The target was a thioredoxin-like fold domain-containing protein from Pseudomonadota.

Target sequence: MNPTWRRREWLLGVGLAGTLPAALAAEGALPVPSSMAGALAAALARREPLVVMASLAGCPFCRIVREHYLLPAWREGMAVVQIDFRDPRPVRDWEGRVTTQGALVKELGVTVAPTVLFFGRAGREVAERLSGSYISDFYGAYLDQRMAQARAAVRA

Starting binder sequence: QLRILVKRHGDDYWVYFIAEDDDDGEPDVEALAILADLLDDDEILRIIEEMAREFLRLRRERRRQ

All structures and binding changes described here were predicted computationally, and none was measured.

In round 1, A31K/L38F ranked lower than the starting design, which remained the current lead. On the binder's third strand, Lys31 kept alanine's packing against target Phe61 and its backbone hydrogen bonds to target Ser133. In the following loop, Leu38 had no stable contact, and Phe38 only grazed target Val110. These contacts did not explain the decline.

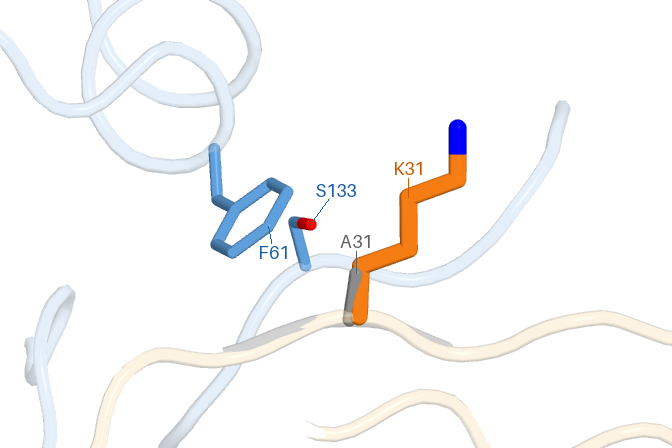
A31K beside target Phe61 and Ser133, with the old side chain gray, the new one orange and target residues blue, as in all close-ups. Dashes in these pictures mark polar contacts in a single prediction; the discussion ignores those that don't recur across predictions.

Round 2 introduced L38Q/L39T, and predicted affinity fell sharply. Of these two binder loop leucines, only Leu39 had rested steadily on the target, at Thr111. The variant could not be placed reliably, so a cost from making this nonpolar patch polar was only an inference.

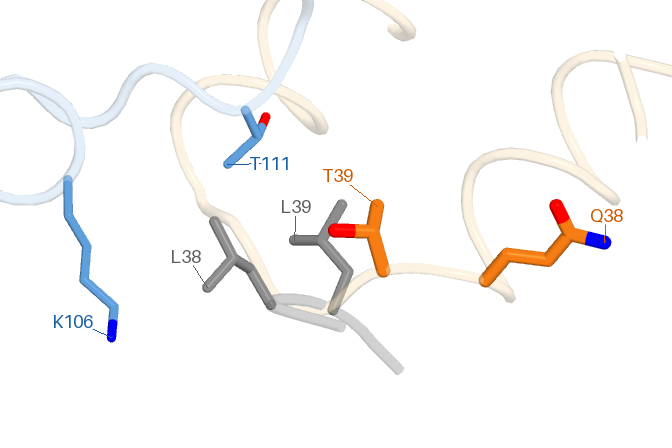
L38Q/L39T overlaid on the earlier pose, with target Lys106 and Thr111.

D12I/Y16I, in round 3, gave a far poorer predicted binder. On the binder's second strand, Asp12 had formed a salt bridge with target Arg86, and Tyr16 had lain against target Phe61. Isoleucine offers neither a charge nor an aromatic ring, but the binding mode was uncertain, and either loss could have mattered.

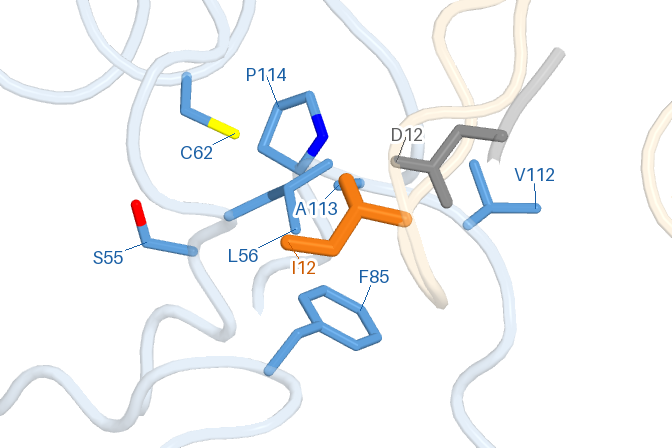
D12I overlaid on the earlier pose, with target residues including Leu56, Phe85 and Val112.

In round 4, Y16L/D28N was predicted to be very harmful. The binder again lost the ring that met target Phe61, while its third-strand Asp28 had only brushed target Ser136 and Phe138. No dependable complex emerged. Together with round 3, this suggested a role for Tyr16, although neither round isolated it.

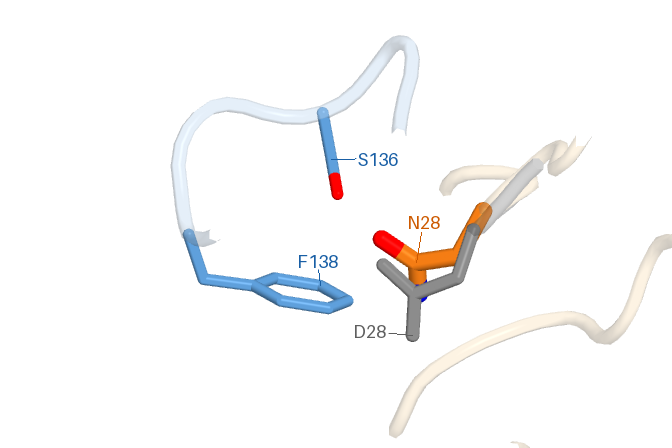
D28N overlaid on the earlier pose, with target Ser136 and Phe138.

The round 5 variant, A31R/A33L, ranked much lower. The two binder alanines had paired through their backbones with target Ser133 and Ala113, respectively. Larger side chains may have hindered the close approach that such pairing needs, but the modelled arrangement was too doubtful to confirm this.

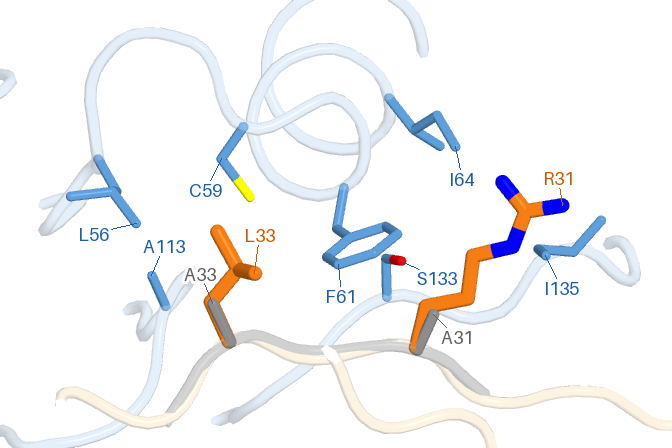
A31R/A33L overlaid on the earlier pose, with target residues including Phe61, Ala113 and Ser133.

D12R/I47F was expected to reduce affinity greatly in round 6. Arginine put a positive charge where binder Asp12 had paired with target Arg86, plausibly turning attraction into repulsion. Phenylalanine added bulk to the binder's helix, where Ile47 had lightly touched target Thr111 and Val112. The variant's position on the target was unresolved.

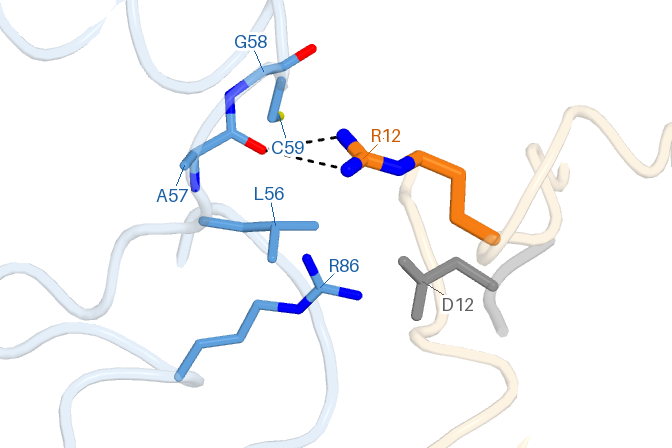
D12R with target residues including Leu56, Cys59 and Arg86.

With L32M/D37G in round 7, predicted affinity dropped steeply. Binder Leu32 had sat against target Val112 and Gly132, whereas Met32 met target Phe61 and Ile135 and paired with the Ser133 backbone. Binder Glu30 also replaced Val29 as the backbone partner of target Ile135, suggesting that the strand had slipped by one residue. In the binder's loop, Gly37 lost aspartate's salt bridge to target Arg86.

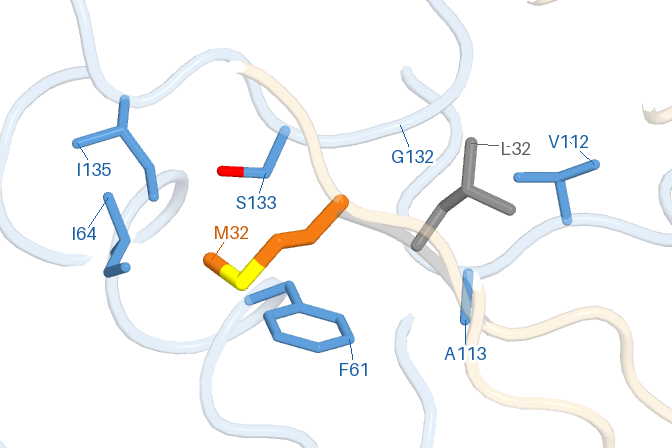
L32M with target residues including Phe61, Val112, Ser133 and Ile135.

Round 8 tested L35I/M51K, which ranked far below the current lead. Binder Leu35 had packed against target Phe85 and Arg86 and bonded to the Thr111 backbone, while Met51 on the binder's helix had contacted target Ser131. Branching near the backbone at 35 or a new charge at 51 may have fitted poorly, though no reliable structure showed how.

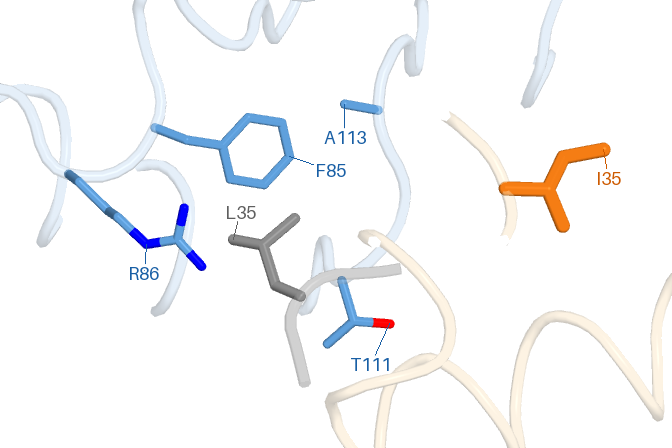
L35I overlaid on the earlier pose, with target Phe85, Arg86, Thr111 and Ala113.

V29M/F55L made a much poorer predicted binder in round 9. Binder Val29 had both packed and backbone-paired with target Ile135, and Phe55 on the binder's helix had leaned on target Tyr134. The changes removed a strand-favoring residue and an aromatic contact. Either could have contributed, and the variant's placement was uncertain.

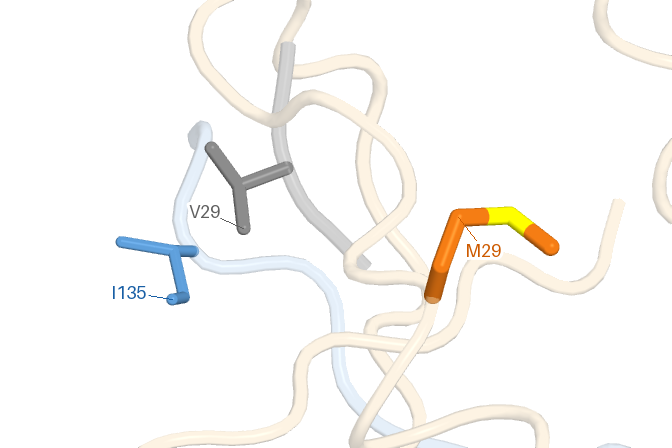
V29M overlaid on the earlier pose, with target Ile135.

In round 10, D12F/M51S was predicted to be strongly harmful. The binder lost an acidic partner for target Arg86 and the long side chain that had reached target Ser131, and no trustworthy complex resulted. Every replacement of binder Asp12 had fared badly, consistent with a useful salt bridge, but each came with a second change.

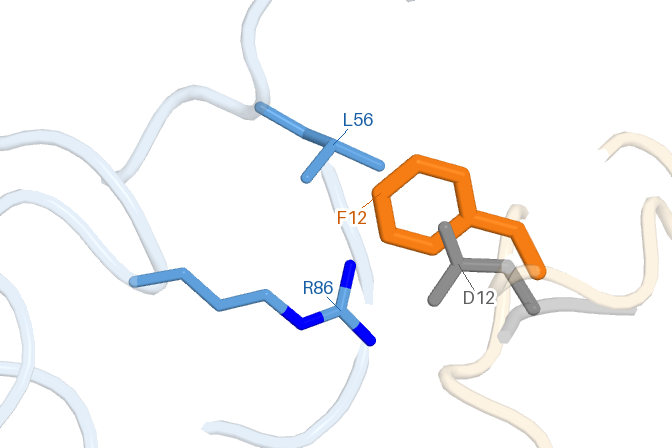
D12F overlaid on the earlier pose, with target Leu56 and Arg86.

W14F/D37T ranked much lower in round 11. Trp14, on the binder's second strand, had covered target Pro60 and Phe61, but the smaller Phe14 reached only Phe61. Binder Thr37 kept just a faint contact with target Arg86 in place of a salt bridge. Reduced packing and lost charge pairing were both plausible causes.

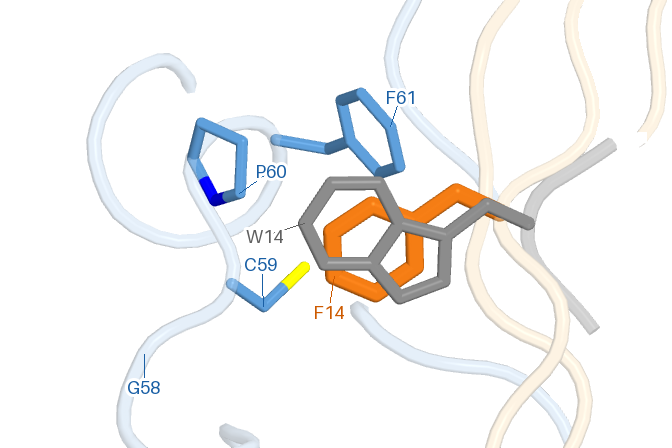
W14F with target Gly58, Cys59, Pro60 and Phe61.

Round 12 brought W14I/A31M, which was expected to reduce affinity. Binder Ile14 retained target Phe61 but lost Pro60, while binder Met31 left target Phe61 and Ser133 for Gly132 and Tyr134. The binder shifted, with its Glu30 taking over from Val29 at target Ile135 and its Tyr16 leaving target Phe61. This resembled the apparent strand slip of round 7.

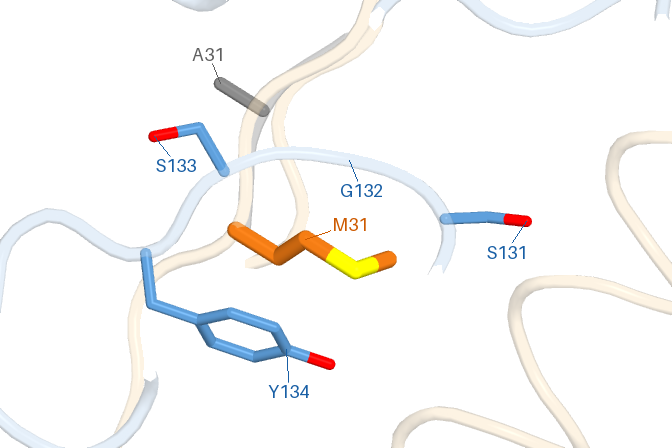
A31M with target Ser131 through Tyr134, the old binder overlaid on the new pose.

In round 13, E30K/L58H raised predicted affinity greatly, and the variant replaced the starting design as the current lead. On the binder's third strand, Lys30 kept glutamate's packing against target Tyr134 and added a hydrogen bond to the target Ser131 backbone. On the helix, His58 kept leucine's contact with target Tyr142 and added a backbone-mediated hydrogen bond with it. Binder Arg57 gained a salt bridge to target Glu128, and binder Ile47 settled against target Thr111.

There were losses too: binder Leu32 left target Gly132, and target Thr111 lost both its backbone bond to binder Leu35 and its packing with Leu39. The new polar contacts may have outweighed these, perhaps helped by a less acidic binder surface near target Glu128. Neither change could be credited alone.

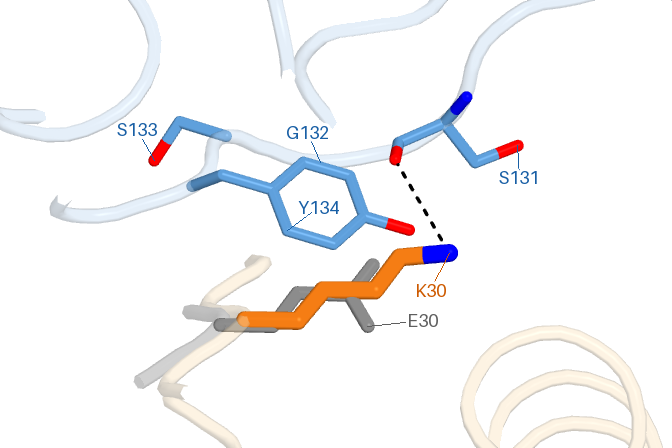
E30K with target Ser131, Gly132, Ser133 and Tyr134.

V29Y/A31K, added to this lead in round 14, ranked far lower and was dropped. Binder Val29 and Ala31 had backbone-paired with target Ile135 and Ser133 and packed against Ile135 and Phe61. Their replacements merely skimmed the target, Tyr29 at Tyr134 and Lys31 at Gly132 and Ser133. Binder Leu39 regained target Thr111, but binder Arg62 lost a hydrogen bond to target Tyr142. The bulkier pair probably kept the strand from seating.

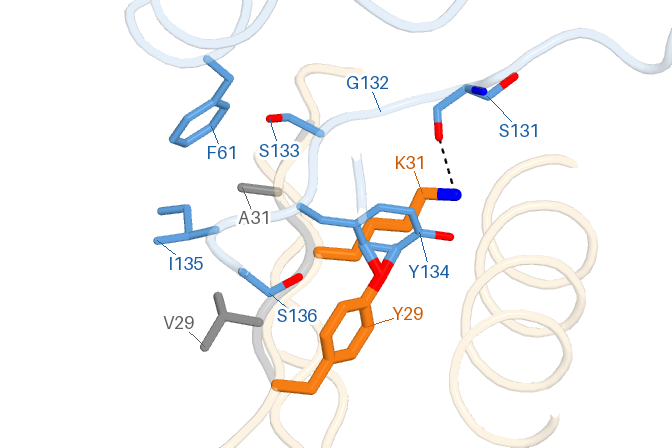
V29Y/A31K with target Phe61 and Ser131 through Ser136.

Round 15 introduced L35M/L39Y, which was predicted to be helpful and joined E30K/L58H in the current lead. Binder Met35 kept leucine's contacts with target Leu56, Phe85 and Arg86. In the binder's loop, Tyr39 rested on target Thr111, which Leu39 had no longer held steadily. Binder Ile34 also gained packing against target Val112, and binder Arg62 a hydrogen bond to target Tyr134. Tyrosine's longer reach offered one explanation, though flexible methionine might also have eased the fit.

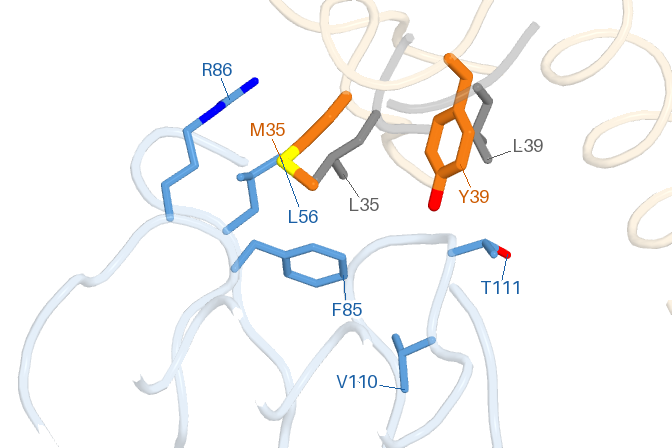
L35M/L39Y with target Leu56, Phe85, Arg86, Val110 and Thr111.

In round 16, A31T/M51E was predicted to be harmless but no improvement, and was not carried forward. Binder Thr31 preserved alanine's contacts with target Phe61 and Ser133 and also reached Ile135. Binder Glu51 packed against target Val112, as Met51 did in the current lead, and added a hydrogen bond to target Ser131. Binder Arg62 lost its bond to target Tyr134, possibly offsetting these gains.

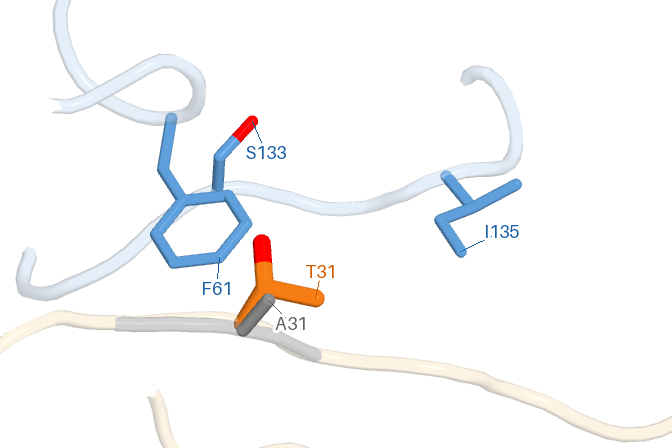
A31T with target Phe61, Ser133 and Ile135.

The best design overall was that of round 15, carrying E30K/L35M/L39Y/L58H. It ranked far higher than the start, and its interface was modelled with confidence.

Final binder sequence: QLRILVKRHGDDYWVYFIAEDDDDGEPDVKALAIMADLYDDDEILRIIEEMAREFLRHRRERRRQ

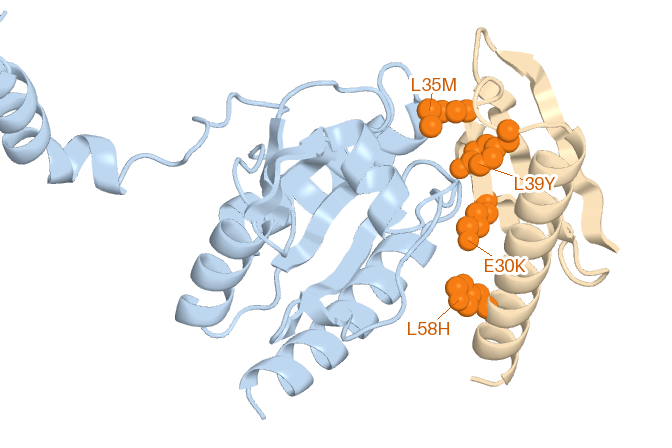
The final complex, with the target pale blue, the binder pale orange and side chains that differ from the start as orange spheres.

The predictions favored a binder whose third strand paired through positions 29, 31 and 33 with the backbones of target Ile135, Ser133 and Ala113. Compact side chains suited these sites: valine at 29, alanine or threonine at 31, and alanine at 33. Nonpolar binder residues at 32 and 34 covered target Val112, and methionine at 35 lay against target Leu56, Phe85 and Arg86. The binder's aromatic Trp14 and Tyr16 covered the target's Pro60–Phe61 patch, its Phe55 met target Tyr134, and its acidic Asp12 and Asp37 paired with target Arg86.

The favored additions preserved local packing while making new contacts: binder Lys30 with His58, hydrogen bonding to target Ser131, Glu128 and Tyr142, and binder Met35 with Tyr39, the latter reaching target Thr111. Arg57 and Arg62 on the binder's helix extended the polar contacts. Because changes always came in pairs, preferences at single positions remained inferences. On that basis, the predictions argued against long side chains at 29 and 31, smaller ones at the aromatic sites, loss of the acids facing target Arg86, a small polar pair at 38 and 39, and changes that moved the strand out of register.